The target was the ribosomal silencing factor RsfS from Lentisphaerota.

Target sequence: MTASDLITQDPEALAHRCVEVCLEHKAVDILLFDVREKSILADFYLVCSGTSMPHIRALASGIRSAMLEEGLRPRGQDGEPDSRWIVLDYGVLMVHILDPERRGFYGLEQLWDDRKIVYRSDSAES

Starting minibinder sequence: SIEEVLRRAVEKLRDLLERAKAEAERNGGLSKDYQEGFINDAKMIIMFYMSRLEEALEEEEEEQQ

A model of the two together, with the target as the first chain:
């Protein structure tokens, strides 16, 4: 059994690997929600921000590359490369990469109870 | 285009509904937790496609000049 087989059979490990990738690419305000036994679509929602469209693009590309190293391709992707909001669908993990303005306007992380947060990045400058 | 964004939005919401139906059939209905989650899943989809619609509408209006 390969490492990628173990990771795909353990969605929590996959989600935290994706958090590590976000950190490596300097994503802002990373939140990981454990929505198992609530969400119909996924086990985990990962929300993070890039500070520019090229940064959002680099985050999406970095995540895709890291997941491919684990033997995973997304089931789907929504949002154009130059969009302010990209969604990567890995089945058990849904990744939302968007700029802070869109994130603040829609308030998507407020949909889930804070008790569902299993990872939150530092607010940076400390 | 606006039309393409709307078609994808409908497709994603239909997929969510079909998955919720499958969950309900497996368990004899949706628990309160899954009902809340279904609503939040739908809200996430709607918010994303609202953002996409705004972008598409702006592009269409510019092309019509």
């Amino acid at each position: 059994m390969t490492a990628s087989d173990l990771i795909t059979q353990d969605p929590e490990a996959l989600a935290h690997r994706c958090v590590e990738v976000c950190l490596e690419h300097k994503a802002v305000d990373i939140l990981l929600f454990d929505v198992r036994e609530k969400s119909i679509l996924a086990d985990f929602y990962l929300v993070c921000s890039g500070t520019s469209m090229p940064h959002i693009r680099a985050l999406a590309s970095g995540i895709r590359s890291a997941m491919l190293e684990e033997g995973l391709r997304p089931r789907g992707q929504d949002g154009e490369p130059d969009s302010r909001w990209i969604v990567l669908d890995y089945g058990v993990l849904m990744v939302h990469i968007l700029d802070p303005e869109r994130r603040g306007f829609y308030g998507l992380e407020q949909l889930w109870d804070d008790r569902k947060i299993v990872y939150r990045s530092d607010s940076a400058e400390s | 285009s606006i039309e393409e964004v709307l078609r994808r939005a409908v497709e994603k919401l239909r997929d969510l509904l079909e998955r919720a139906k499958a969950e309900a059939e497996r368990n004899g209905g949706l628990s309160k937790d899954y009902q809340e989650g279904f609503i939040n899943d739908a809200k996430m989809i709607i918010m994303f496609y609202m953002s996409r619609l705004e972008e598409a509408l702006e592009e269409e209006e510019e092309e019509q000049q």

All structures and binding effects described here were predicted by computation, and none was measured.

The first mutant was Arg19Gln/Met44Arg. In the starting design, which served as the reference, Arg19 of helix 1 lay against target Leu41, and Met44 of helix 2 sat among target Tyr45, His96, Leu108 and Leu111. With these edits, binding was expected to fall sharply. No reliable complex emerged, possibly because Arg44 brought a charge into a largely hydrophobic pocket.

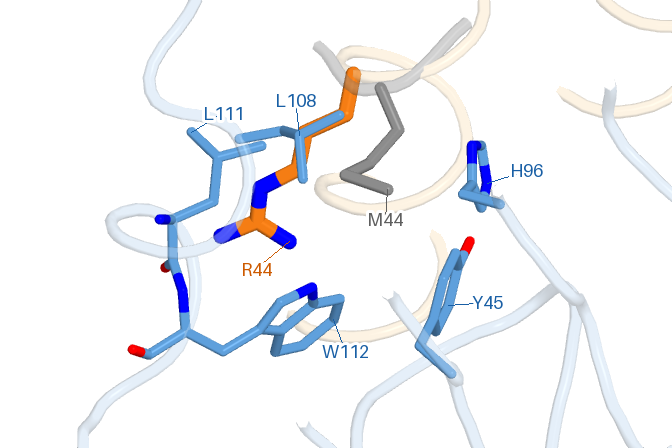
Met44Arg laid onto the reference pose near target Tyr45, His96, Leu108 and Leu111, with the old side chain gray, the new one orange and target residues blue. Only one of the repeated predictions is pictured each time, with dashes for its possible hydrogen bonds; the text goes by what most predictions agree on, which may be fewer bonds.

Asn40Leu/Met47Ile altered two helix 2 residues. Asn40 had hydrogen-bonded to the backbone of target Leu111, while Met47 touched target Tyr106, Leu108 and Leu111. The mutant lost predicted affinity. Leu40 stayed against target Leu111 and Trp112 but could not form the hydrogen bond, and Ile47 traded target Leu108 for Trp85. Either change may have been costly.

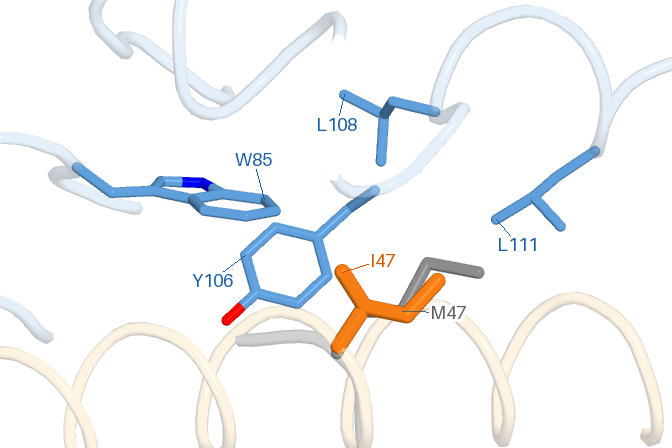
Met47Ile beside target Trp85, Tyr106, Leu108 and Leu111.

Arg19Trp/Ala20Trp/Gly37Trp replaced residues facing one target loop: Arg19 had touched its Leu41 and Ala20 its Ile40, while Gly37 grazed its Lys38 and Ser39. Predicted affinity was flagged as far lower. Trp37 reached target Val35, Lys38, Ser39 and Trp112, but binder Glu23 and Tyr34 lost contact with target Ile40. The added bulk probably disturbed the fit around the loop.

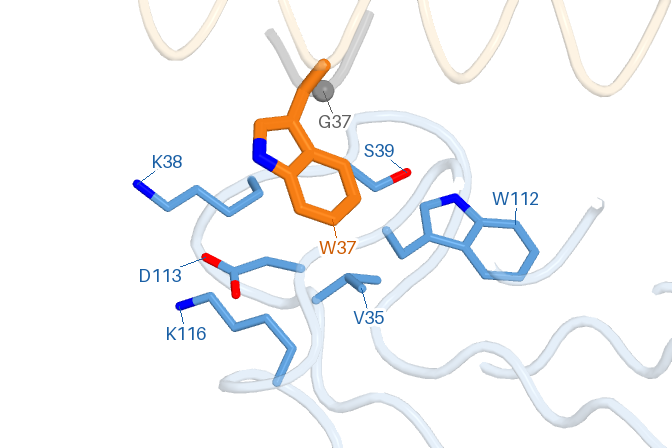
Gly37Trp with target Val35, Lys38, Ser39 and Trp112.

Tyr34Val/Asp41Phe/Met47Leu combined three helix 2 edits. Tyr34 had covered target Glu37 through Ile40, and Met47 had met target Tyr106 and nearby leucines. Asp41 had hydrogen-bonded to target Ser39, Tyr45 and the backbone of Ile40 and Leu41. The prediction was a probable severe impairment. The binding pose became uncertain, plausibly because phenylalanine could not replace the carboxylate's hydrogen bonds.

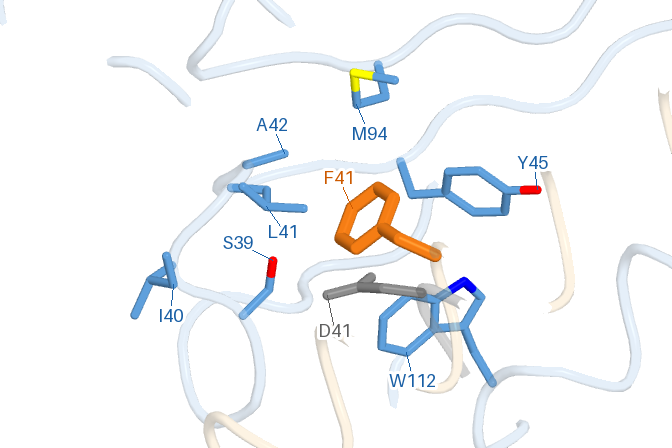
Asp41Phe near target Ser39, Ile40, Leu41 and Tyr45.

In Glu23Asp/Phe48Gln, the original Glu23 had rested on target Ile40, and Phe48 on the target strand residues Asp78, Trp85 and Val87. The mutant's computed affinity decreased. Asp23 only grazed Ile40, while Gln48 kept the Trp85 and Val87 contacts and hydrogen-bonded to Asp78. That bond may have been poor compensation for an aromatic ring on a mostly nonpolar patch.

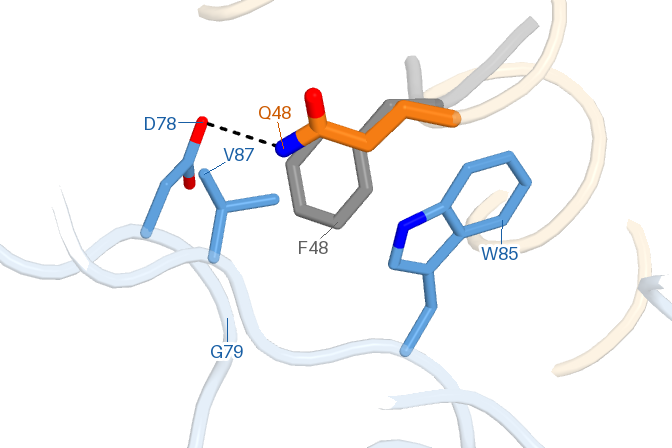
Phe48Gln facing target Asp78, Trp85 and Val87.

Asp41Arg/Tyr49Ala replaced the aspartate bonded to the target's Ser39 loop and the tyrosine hydrogen-bonded to target Asp78. The predicted call was greatly reduced binding. Arg41 merely brushed target Leu41 and Tyr45, and Ala49 made no stable contact. Arginine, a hydrogen-bond donor, was probably ill suited to a loop offering backbone NH groups, although the lost Tyr49 bond may also have mattered.

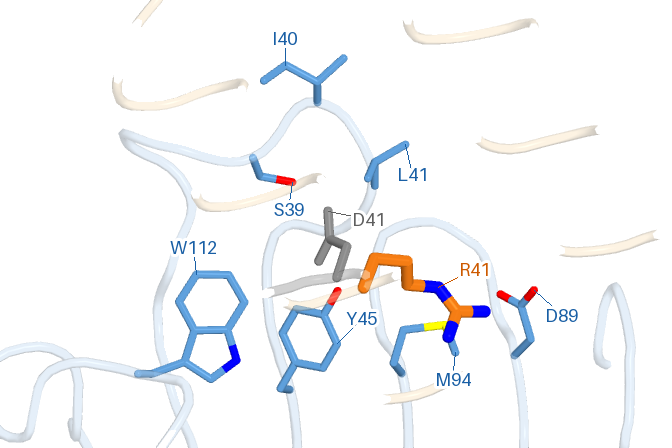
Asp41Arg near target Ser39, Ile40, Leu41 and Tyr45.

Asp33Tyr/Asp41Pro changed Asp33, which had only skirted target Glu37 and Lys38, together with the hydrogen-bonding Asp41. Binding was expected to drop far below that of the reference. The complex could not be modelled with confidence. Proline lacked a carboxylate and probably also distorted helix 2.

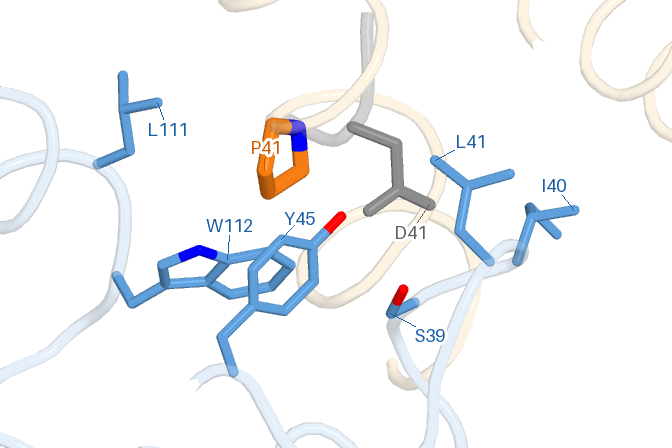
Asp41Pro laid onto the reference pose, with target Ser39, Ile40, Leu41 and Tyr45.

Glu36Asp/Asp41Glu shortened Glu36, which had formed a salt bridge with target Lys38, and lengthened Asp41 at the same loop. The mutant roughly kept its predicted affinity. Glu41 preserved the aspartate's hydrogen bonds and added packing against target Tyr45 and Trp112, whereas Asp36 lost the salt bridge. The two effects may have cancelled, and the starting design remained the reference.

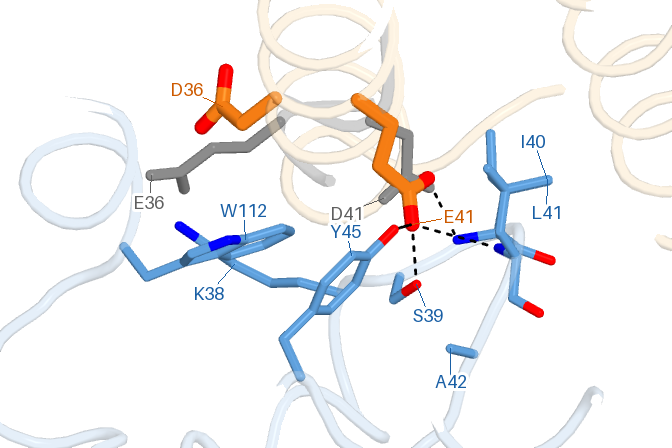
Asp41Glu and Glu36Asp with target Lys38, Ser39, Tyr45 and Trp112.

Leu16Glu/Met44Leu changed one residue on each helix. Leu16 had packed against target Ile40 and Leu41, and Met44 had occupied the pocket by target Tyr45 and His96. Predicted affinity fell steeply. Leu44 retained the pocket contacts and added target Trp85 and Trp112, but Glu16 lost Ile40. A charge beside the loop's hydrophobic side chains was a plausible cause, though a poorer fit of the branched leucine could not be excluded.

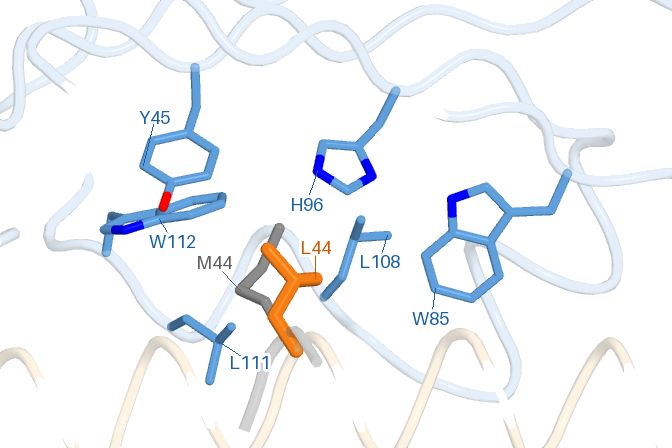
Met44Leu among target Tyr45, Trp85, His96, Leu108, Leu111 and Trp112.

Glu36Asn/Asn40His/Tyr49Arg replaced three polar contacts: the Glu36 salt bridge to target Lys38, the Asn40 bond to the target Leu111 backbone and the Tyr49 bond to target Asp78. A major impairment was predicted. No dependable pose was obtained, so the loss could not be traced to a particular contact.

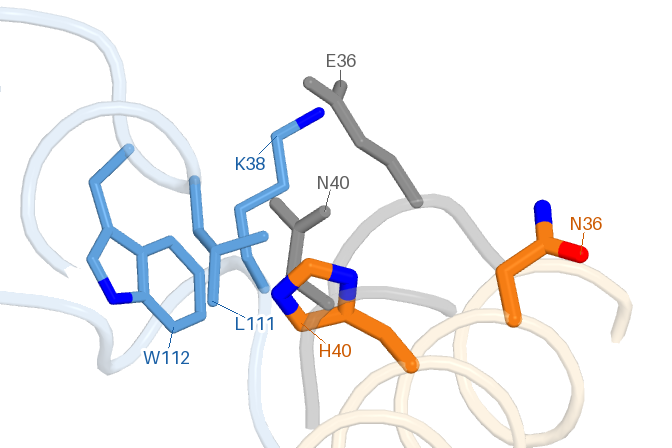
Asn40His and Glu36Asn near target Lys38, Leu111 and Trp112.

Leu16Ile/Phe48Leu made hydrophobic substitutions at Leu16, which had touched target Ile40 and Leu41, and Phe48, which had touched target Asp78, Trp85 and Val87. Modelled affinity decreased. Both new residues kept those partners, although contacts shifted elsewhere, including loss of the salt bridge from binder Arg8 to target Asp78. Leucine may have covered the strand surface less fully than the flat phenyl ring.

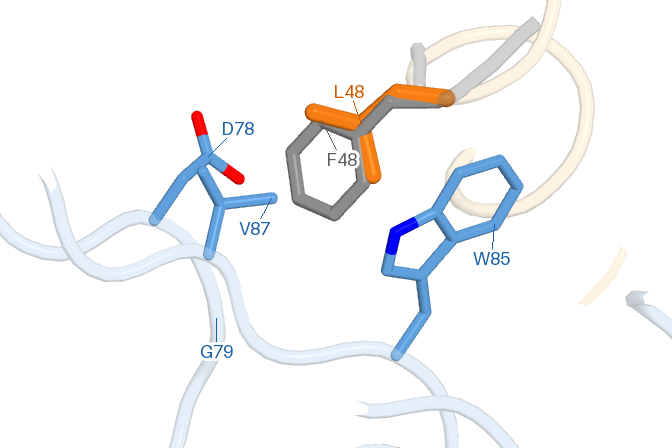
Phe48Leu facing target Asp78, Trp85 and Val87.

Tyr34Leu/Asp41Glu replaced the tyrosine lying along target Glu37 through Ile40 and the aspartate bonded to that loop and to target Tyr45. The predicted call was enhanced binding, and this mutant became the reference. Leu34 touched only target Lys38 and Ile40. Glu41 kept the hydrogen bonds and added packing against target Ile40, Tyr45 and Trp112. The longer acid may have filled the site better, this time with the Glu36 salt bridge intact, but neither edit was tested alone.

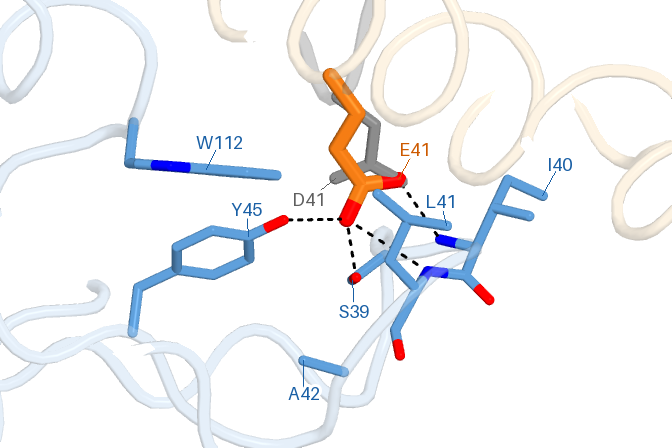
Asp41Glu with target Ser39, Ile40, Leu41, Tyr45 and Trp112.

Ala20Leu/Gly37Leu/Lys43Glu was built on the new reference. Ala20 had touched target Ile40, Gly37 had grazed target Lys38 and Trp112, and Lys43 had lain against target Leu111. Binding was expected to decrease substantially. Glu43 still touched Leu111, but Leu20 made no stable contact. Leu37 pressed on target Ser39 and Leu41, and binder Glu41 lost its bond to Ser39. As with the tryptophans, larger residues at positions 20 and 37 seemed to crowd the loop.

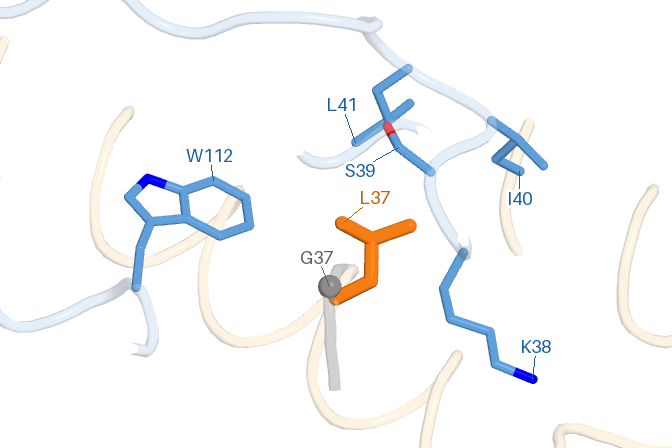
Gly37Leu beside target Lys38, Ser39, Ile40, Leu41 and Trp112.

Lys43Leu/Ser51Asn/Ala56Val changed three helix 2 residues. Lys43 had touched target Leu111, and Ala56 had no stable partner. Ser51 had packed against target Trp85 and Tyr106, bonding to Arg102 and, through its own backbone, to Tyr106. The mutant gained predicted affinity and replaced the reference. Leu43 gave Leu111 a nonpolar neighbor. Asn51 lost the Tyr106 bond but both bonded to and packed against Arg102, while Val56 remained off the interface. Better packing at position 43 or 51 may have helped, though the contributions could not be separated.

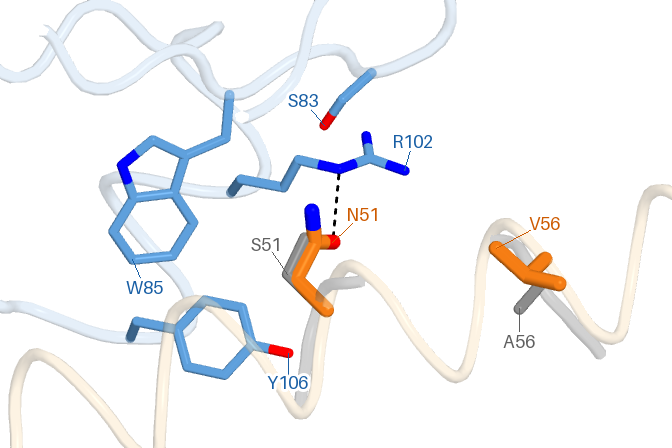
Ser51Asn and Ala56Val, with target Ser83, Trp85, Arg102 and Tyr106.

Leu34Ile/Phe38Trp/Glu54Ala was made on this updated reference, in which Leu34 touched target Lys38, Phe38 touched target Ile40 and Glu54 only brushed target Tyr106. Predicted affinity was far lower. Ile34 met both Lys38 and Ile40, Trp38 stayed on Ile40, and Ala54 had no stable contact. These small contact changes did not explain the size of the loss.

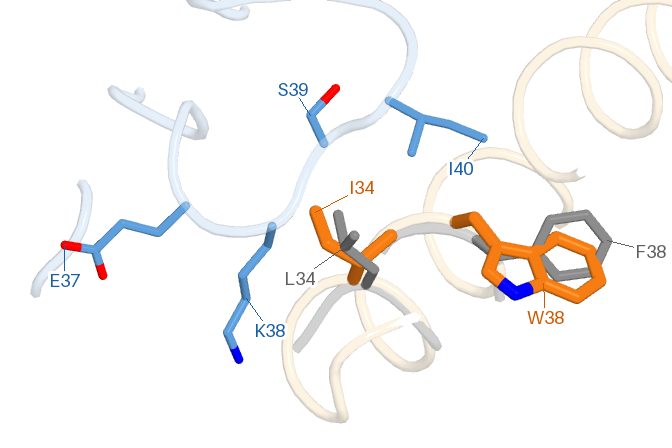
Leu34Ile and Phe38Trp along target Glu37, Lys38, Ser39 and Ile40.

Phe38Met/Glu41Arg/Glu55Met replaced the ring on target Ile40 and two acids. Glu41 had anchored the target's Ser39 loop, while Glu55 had hydrogen-bonded to target Ser83 and the Arg84 backbone and formed a salt bridge with target Arg102. The prediction pointed to a severe impairment. No trustworthy pose emerged, consistent with the loss of two carboxylate anchors and with the earlier mutant carrying Arg41.

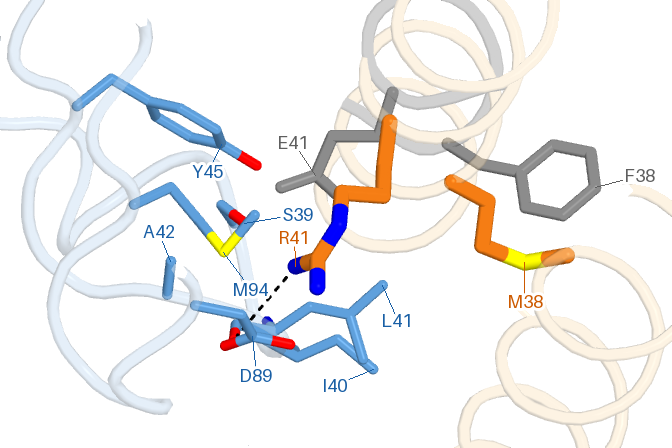
Glu41Arg and Phe38Met near target Ser39, Ile40, Leu41 and Tyr45.

In Ile45Thr/Met47Arg/Glu55Thr, the original Ile45 had grazed target Leu41, Met47 had packed against target Trp85, Tyr106 and Leu108, and Glu55 had bonded to target Ser83, Arg84 and Arg102. Computed affinity decreased greatly. Thr45 made no stable contact. Arg47 bonded to the Tyr106 backbone but left Trp85 and Leu108, and Thr55 kept only packing against Ser83. Losing both hydrophobic contact and the Glu55 bonds was the likely cause.

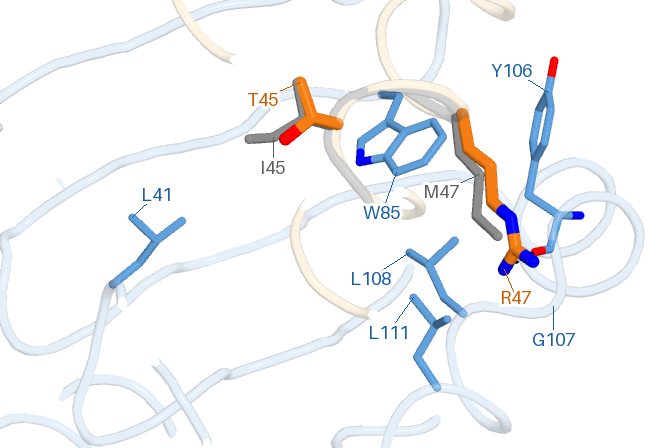
Met47Arg and Ile45Thr with target Leu41, Trp85, Tyr106 and Leu108.

The best design overall carried Tyr34Leu/Asp41Glu/Lys43Leu/Ser51Asn/Ala56Val. It had a confidently modelled interface and was predicted to bind far better than the starting design.

Final sequence: SIEEVLRRAVEKLRDLLERAKAEAERNGGLSKDLQEGFINEALMIIMFYMNRLEEVLEEEEEEQQ

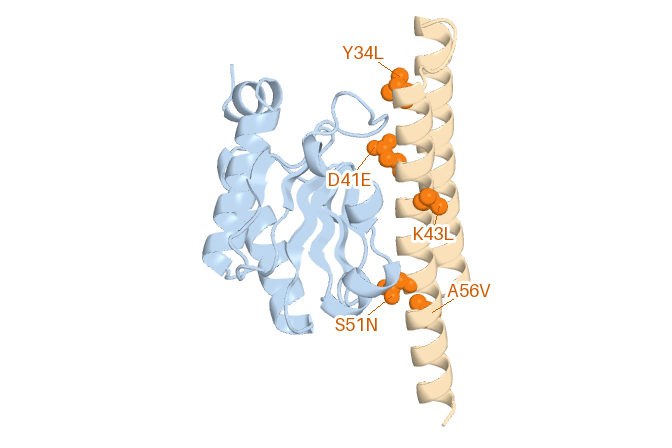
The whole final complex, with the target pale blue, the binder pale orange and side chains that differ from the start as orange spheres.

Because every mutant combined edits, the preferences at single positions were inferences. The predictions favored an interface carried mainly by helix 2, with a carboxylate at binder position 41 bonded to target Ser39, Tyr45 and the Ile40 and Leu41 backbone. They favored nonpolar side chains over the target's hydrophobic surface: binder Met44 by Tyr45 and His96, Met47 and Phe48 by Trp85, Leu43 by Leu111, and Leu16 and Phe38 by Ile40. The best design also had Leu34 against target Lys38. Around these, the favored polar pairings were binder Glu36 with target Lys38, Asn40 with the Leu111 backbone, Arg8 and Tyr49 with Asp78, and Asn51 and Glu55 with Arg102.

The predictions argued against losing the acid at position 41, placing charges at 16, 44 or 47, enlarging Ala20 or Gly37, and giving up the aromatic ring at 48. Even conservative hydrophobic swaps at 44, 47 and 48 appeared only in mutants predicted to bind less well.